Minibinder design against the Amycolatopsis DUF3168 domain-containing protein

Target sequence: MLVKTLALHLASLGLVRYPPGAPGDVPPCHVVDMPDKPATAVCVYPRTSFPPDDDLSGYEWPELQVIVRTATDAGHEAGWVLAERIRLALRDTAEVTWAAGTAHVRHVFTCDANESSPLELEPQAGRRRWSVSFQIHLLTEVPAP

Starting binder: NYYFKNLSKEERMKRAIEKIIKIYKSMVRYIGENPEKFSEERIKSIFSKFPEHAKKRLEKALN

Predicted complex (target, then binder):
């Protein structure tokens, strides 16, 4: 799953901890579903996908979204700062390997940020949320004939 | 310094074209460096899809 690939990559950069139970002083990262606890968390979501009509190429240009949520007592900019660090770390990426040494390894040709800065979303029970999204261009491994 | 977050239509198109060229070159290089991963049929399929990707990037830049 490409969402796990990105979560592992963000963890390798020291921006989040993944799996969410991993040790560290950074927020836990989840994929697909953000749990209610802890209040401060990060989640990687799949968004638009342009899968080819055939499986031969493995050529894909999906979008992923990263949402940063912060506790109600966090400083008003704490989530924005982490979301911006994620955006700057991933934007304008070219010819990189994400999640090297894992089953989720992918070769990424480009990763472009869709926003010029983090976008604030509607809060979730007083917990502020910040969104950054990325257009990714990659080749996935296809099964050998 | 202000970042240029409201680019003109012309600048958005220029950046989209530059990115399309960069992606194309990156793909050609990766295929050349990894010939064992790419049959002739796989290469044809990849490059048959590239124009759709390029078109969508240009359409995004126009709007």
């Amino acid at each position: 799953m490409l969402v796990k690939t990105l979560a592992l990559h963000l963890a390798s950069l020291g921006l989040v901890r993944y799996p969410p139970g991993a040790p560290g002083d950074v927020p836990p990262c989840h994929v697909v579903d953000m749990p209610d606890k802890p209040a401060t968390a990060v989640c990687v979501y799949p968004r638009t996908s342009f899968p080819p009509d055939d499986d031969l190429s493995g050529y894909e240009w999906p979008e992923l979204q990263v949402i940063v949520r912060t506790a109600t007592d966090a400083g008003h900019e704490a989530g924005w700062v982490l979301a911006e660090r994620i955006r700057l770390a991933l934007r304008d990426t070219a010819e990189v390997t994400w999640a090297a040494g894992t089953a989720h390894v992918r070769h990424v040709f480009t990763c472009d940020a869709n926003e010029s800065s983090p976008l604030e979303l509607e809060p979730q029970a007083g917990r502020r949320r910040w969104s950054v999204s990325f257009q990714i261009h990659l080749l996935t491994e296809v099964p050998a004939p | 310094n202000y970042y240029f977050k409201n680019l003109s239509k012309e600048e958005r198109m220029k950046r989209a074209i530059e990115k399309i060229i960069k992606i194309y070159k990156s793909m050609v290089r990766y295929i050349g460096e990894n010939p064992e991963k790419f049959s002739e049929e796989r290469i044809k399929s990849i490059f048959s899809k590239f124009p759709e990707h390029a078109k969508k990037r240009l359409e995004k830049a126009l709007n």

All structures and binding effects described here were computed, and none has been tested by experiment.

Round 1 combined H53E and R57A, which impaired predicted binding. The binder's His53 had hydrogen-bonded to the target's Tyr59 and rested against Trp61 and His137, while Arg57 formed a salt bridge with the target's Asp112. The variant could not be placed reliably. Losing that bridge or putting an acid among aromatic rings could each have been responsible.

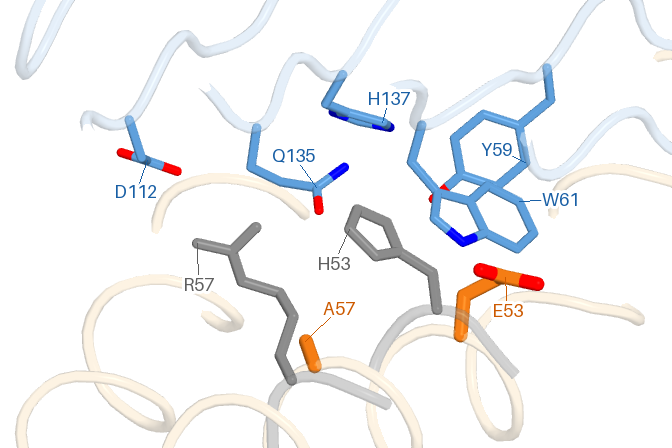
H53E and R57A overlaid on the earlier pose near the target's Tyr59, Trp61 and Asp112, with old side chains gray, new ones orange and target residues blue. Only one of the repeated predictions is pictured each time, with dashes for its possible hydrogen bonds; the discussion ignores those that don't recur across predictions.

In round 2, S26R with R42F gave a looser predicted hold than the running best, still the starting design. Ser26 had hydrogen-bonded to the target's Glu95, and Arg42 to the backbone of its Ser57 and Thr140. Phenylalanine's side chain cannot make such bonds, which may explain why no dependable binding position emerged.

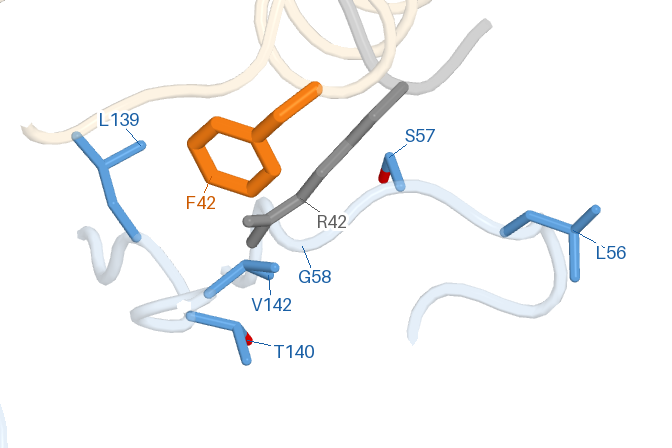
R42F beside the target's Leu56, Ser57 and Thr140.

With S45D and H53T in round 3, predicted binding went up. Ser45 had only grazed the target, whereas Asp45 lay against its Leu56 and Ser57 and hydrogen-bonded to Ser57, despite the nearby negative charge of Asp54. Thr53 gave up histidine's hydrogen bond but still touched the target's Tyr59, Trp61 and His137. The added loop contact may have helped, though neither edit was tested alone. Both were carried forward.

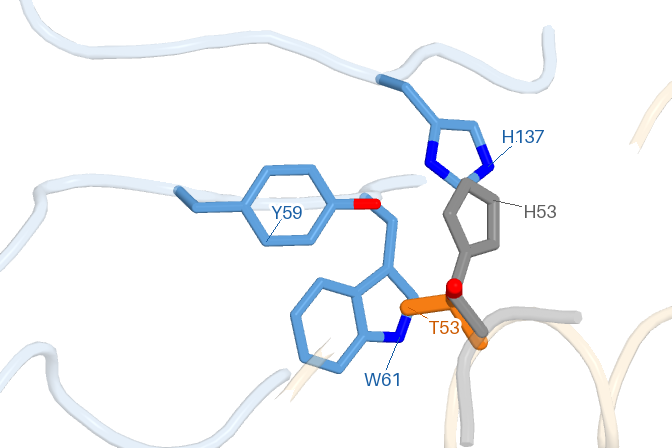
H53T among the target's Tyr59, Trp61 and His137.

Round 4 compared I23V plus R29H with the running best, and the prediction was far worse. Ile23 had sat against the target's Thr110 and His137, and Arg29 had formed a salt bridge with its Glu95. The variant's placement was uncertain. Histidine is shorter than arginine and mostly uncharged, so a lost bridge was a plausible cause.

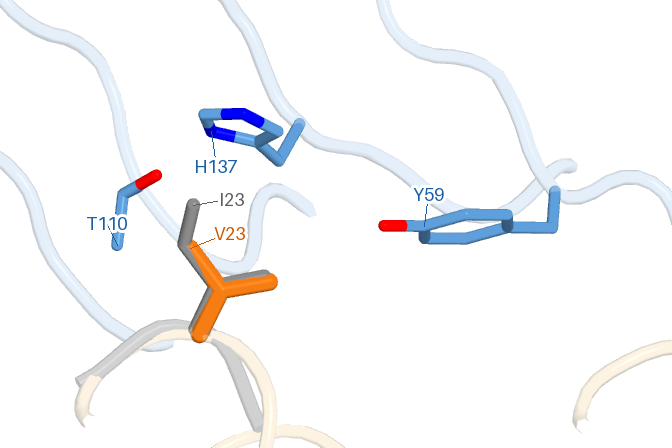
I23V near the target's Thr110 and His137.

Round 5 tried K22E and K56R, which greatly impaired modelled binding. Lys22 had leaned on the target's Thr110, while Lys56 only brushed its Trp61. No reliable complex resulted. An added acid may have suited this acidic surface poorly, but the old contacts did not explain so large a loss.

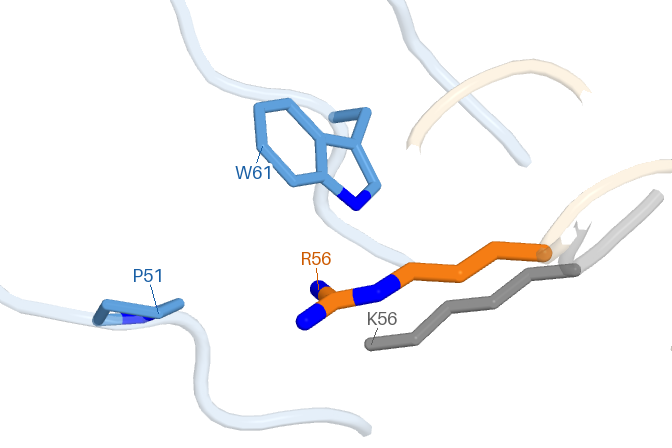
K56R overlaid on the earlier pose near the target's Pro51 and Trp61.

Judged against the running best, round 6's S26A, M27I and T53E variant had a much looser predicted hold. Ser26 had touched the target's Glu95 and Phe109, Met27 its Tyr59 and Phe109, and Thr53 its Tyr59, Trp61 and His137. As in round 1, a design with Glu53 had no clear placement, suggesting that the aromatic patch disfavored an acid.

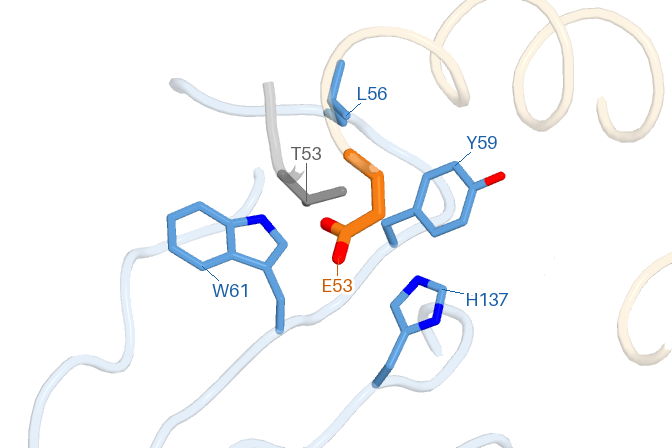
T53E beside the target's Tyr59, Trp61 and His137.

Predicted binding fell sharply in round 7 with K37A, R42F and K49N. Lys37 had formed a salt bridge with the target's Glu141, Arg42 had bonded to the target's backbone, and Lys49 had hydrogen-bonded to its Ser57 while lying along Tyr59 and Trp61. Removing these long, positive side chains together probably cost several anchors, and the binding position became uncertain.

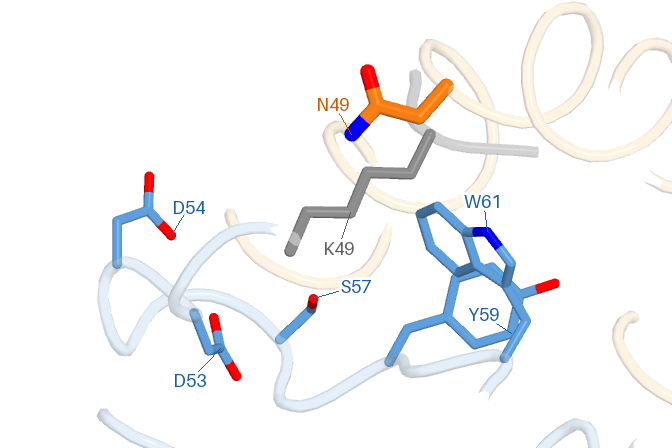
K49N overlaid on the earlier pose near the target's Ser57, Tyr59 and Trp61.

For round 8, S26N with D45V was computed to bind far worse than the running best. Asparagine added bulk where Ser26 met the target's Glu95 and Phe109, and valine could not reproduce Asp45's side-chain hydrogen bond to the target's Ser57. Either could have mattered, and there was no trustworthy complex to distinguish them.

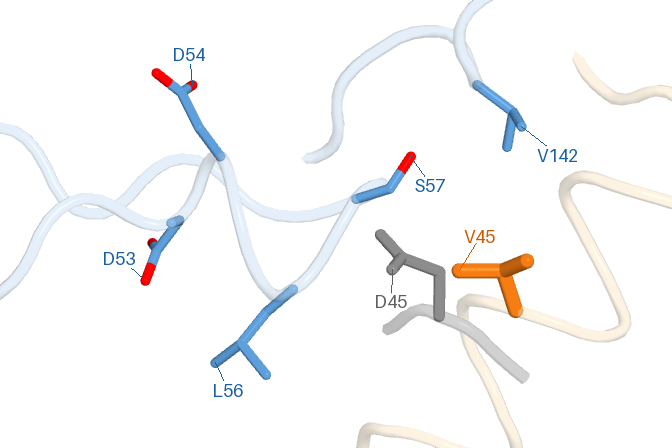
D45V beside the target's Asp54, Leu56 and Ser57.

Round 9 paired I23Y with S26R and severely weakened predicted binding. Both enlarged side chains that already touched the target's strands, Ile23 at Thr110 and His137, and Ser26 at Glu95 and Phe109. The variant had no settled position, possibly because the extra bulk held the binder's first helix off that surface.

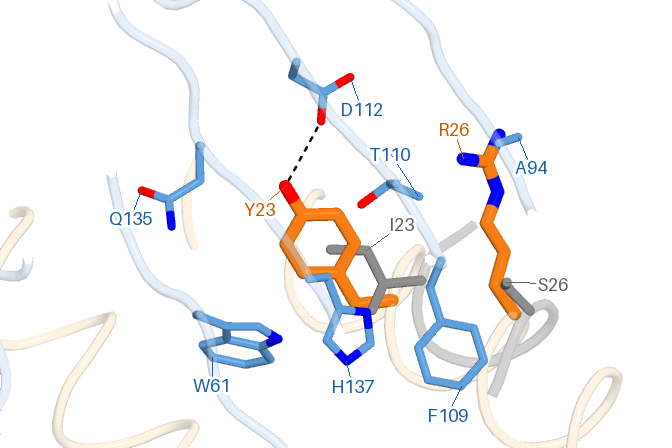
I23Y and S26R facing the target's Phe109, Thr110 and His137.

In round 10, the K19Y and I46V variant's modelled hold was far looser than that of the running best. Lys19 had formed a salt bridge with the target's Asp112, and Ile46 had fitted against its Ser57, Tyr59 and Leu139. Tyrosine removed the charge and valine trimmed the hydrophobic surface. Both were plausible costs, but the new contacts could not be determined.

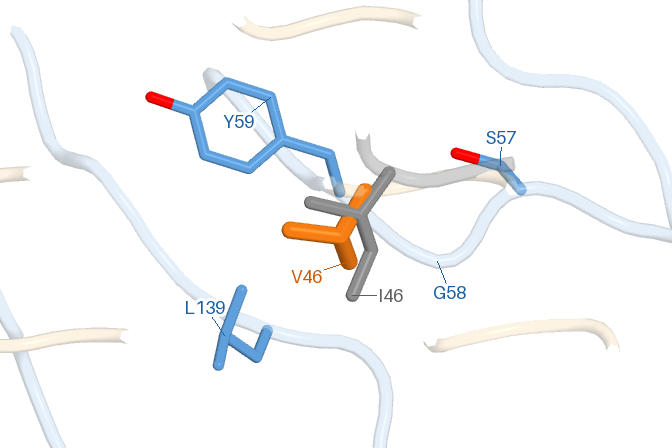
I46V near the target's Ser57, Tyr59 and Leu139.

With F38T and D45S in round 11, expected binding dropped steeply. Phe38, in the loop between the binder's helices, had covered the target's Leu139, which the small, polar threonine would do less well. Position 45 reverted to serine, which had scarcely reached the target in the starting design. No convincing bound arrangement was found.

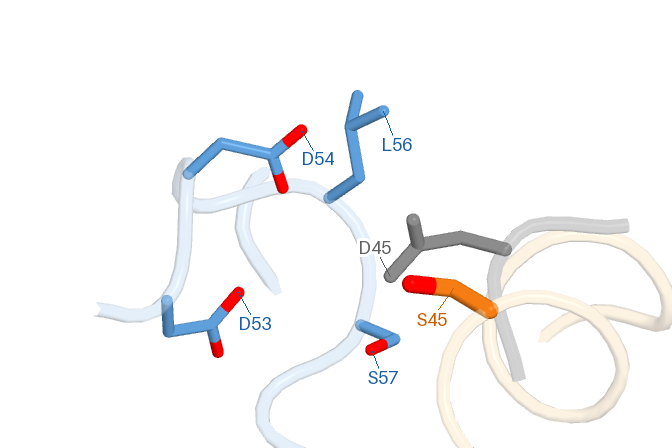
D45S overlaid on the earlier pose near the target's Asp54, Leu56 and Ser57.

Round 12 set Y30Q, F50I and E52I against the running best, and predicted binding was worse. Tyr30 had rested on the target's His107, Phe109 and Leu139 and hydrogen-bonded to Glu141. The binder now sat differently, with Gln30 bonding to the target's Asp92 and Asp112. Position 50's faint contact moved from the target's Tyr59 to Trp61, and position 52 moved from Trp61 to Leu56. Tyr30's ring may have helped fix the original orientation.

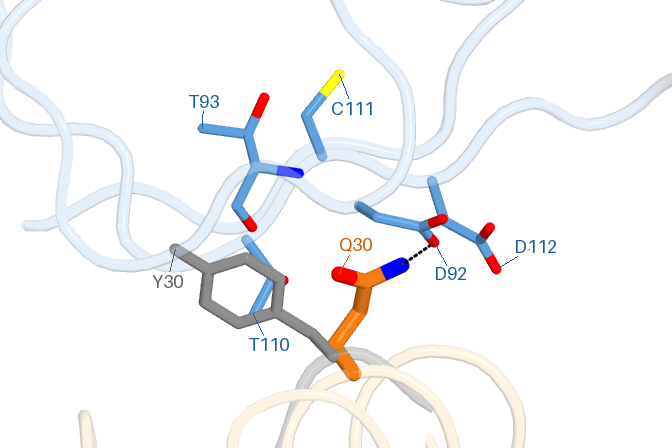
Y30Q near the target's Asp92, Thr110 and Asp112, with the old binder overlaid on the new pose.

Round 13 brought together I23V and S26A, which greatly improved predicted binding. Val23 still met the target's Thr110 and His137, and Ala26 its Glu95 and Phe109. The binder's Lys49 gained a salt bridge with the target's Asp55, which also replaced Asp54 as the acid near the binder's Asp45. Smaller side chains may have let the helix seat better. Both edits were kept. Each had appeared in a losing variant, in rounds 4 and 6, which cast suspicion on their companions there.

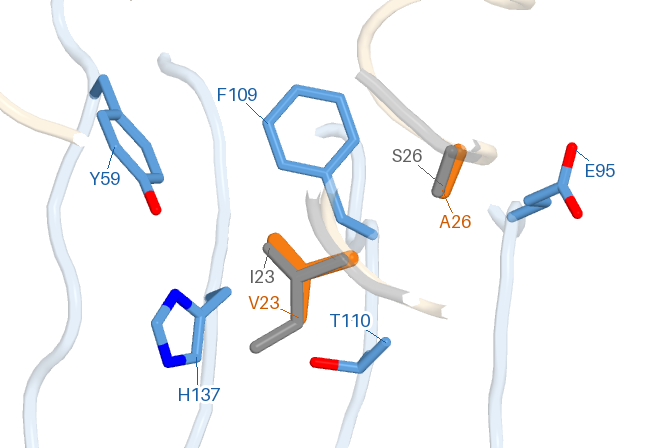
I23V and S26A against the target's Glu95, Phe109, Thr110 and His137.

Judged against the new running best, R29S, K37P and F50W in round 14 gave a much looser computed hold. The edits removed Arg29's salt bridge to the target's Glu95 and Lys37's to its Glu141, and enlarged Phe50, which had lightly touched the target's Tyr59. The binder could not be positioned with any certainty. Lost charge pairing was a likely factor, consistent with rounds 4 and 7.

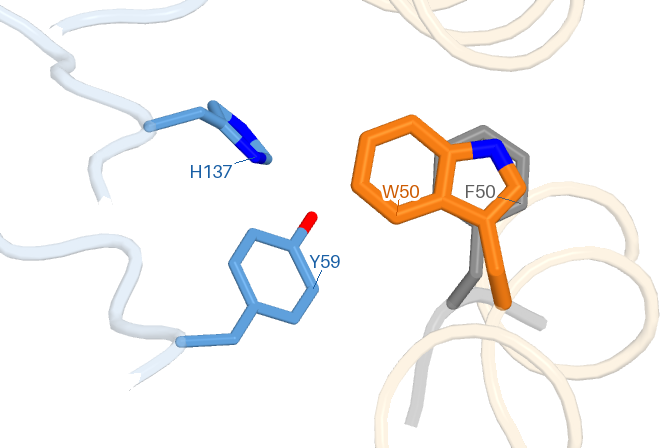
F50W overlaid on the earlier pose near the target's Tyr59 and His137.

Predicted binding rose in round 15 with I21E and M27I, and both were retained. Position 21 made no lasting target contact before or after, and Ile27 touched the target's Tyr59 and Phe109 just as methionine had. A stiffer hydrophobic side chain might have suited those rings, but the contacts did not account for the gain.

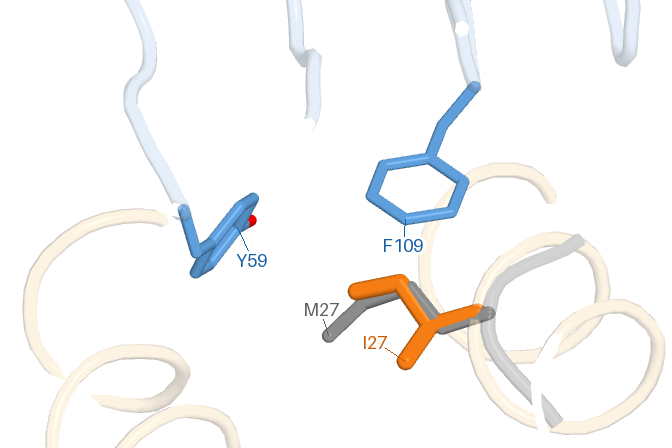
M27I beside the target's Tyr59 and Phe109.

Round 16 tested F4Y, N6G and R15V, with a far worse prediction than the running best. None of these positions consistently touched the target before or after. The binder's Tyr2 gained contacts with the target's Arg91, Ala113 and Glu115, while Lys19 stopped packing against the target's Asp112. The effect appeared indirect, and its cause was unclear.

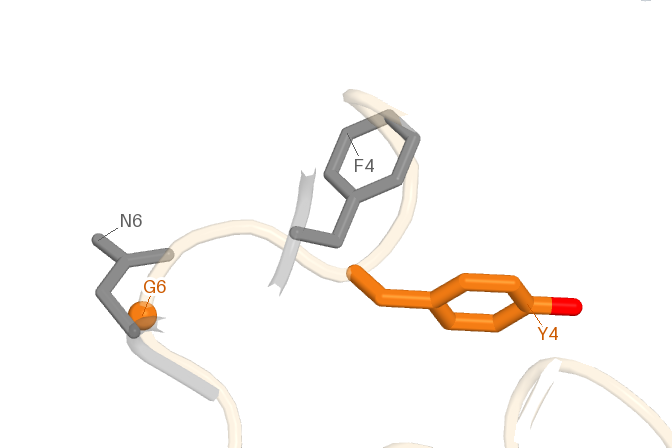
F4Y and N6G, with the old binder overlaid on the new pose and no target residue close enough to show.

Round 17 combined N6G, R15V and P51L, which improved modelled binding, and all were kept. Again, no edited position had a steady target contact. The binder's Tyr2 gained contact with the target's Glu115 and Ser116, and Ile46 with Leu139. Contact was lost between the binder's Ile27, Arg42 and Glu52 and the target's Tyr59, Leu139 and Trp61, respectively. The contrast with round 16 pointed to omitting F4Y, adding P51L, or both. Leucine generally suits a helix better than proline does.

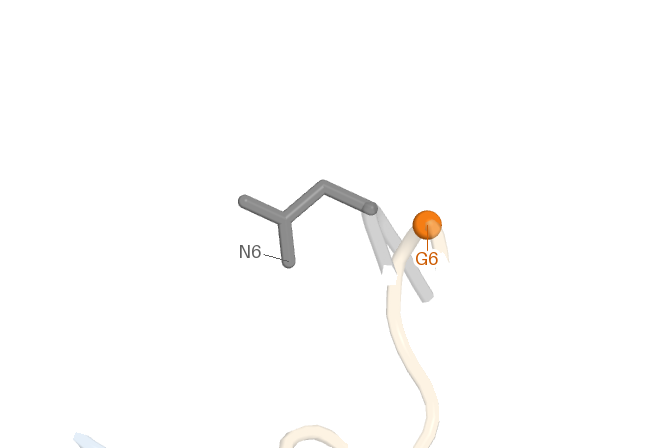
N6G, with no target residue close enough to show.

The round 17 design was the best overall, carrying N6G, R15V, I21E, I23V, S26A, M27I, S45D, P51L and H53T. It was predicted to bind far better than the starting design, with a confidently modelled interface.

Final binder: NYYFKGLSKEERMKVAIEKIEKVYKAIVRYIGENPEKFSEERIKDIFSKFLETAKKRLEKALN

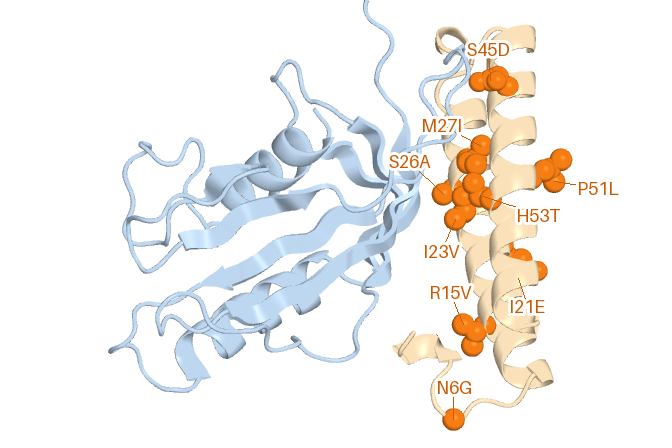
The whole final complex, with the target pale blue, the binder pale orange and side chains that differ from the start as orange spheres.

Against the target's strands, the predictions favored compact nonpolar side chains on the binder's first helix: Val23 at Thr110 and His137, and Ala26 and Ile27 at Phe109. They favored keeping the binder's aromatic Tyr30 and Phe38 and aliphatic Ile46 around the target's Leu139, with a small, neutral Thr53 against Trp61 and His137.

Around that core, the predictions favored long, positive side chains. The binder's Arg29, Lys37, Lys49 and Arg57 paired with the target's Glu95, Glu141, Asp55 and Asp112, respectively, while Lys19 and Lys22 lay against its Asp112 and Thr110. The binder's Arg42 and Asp45 supplied hydrogen bonds to the target's loop at Ser57.

The predictions argued against enlarging binder positions 23 and 26, putting glutamate at 53, replacing Tyr30, Arg42 or Asp45, and removing the surrounding positive charges. Every round changed several residues together, so these preferences remain inferences from combinations.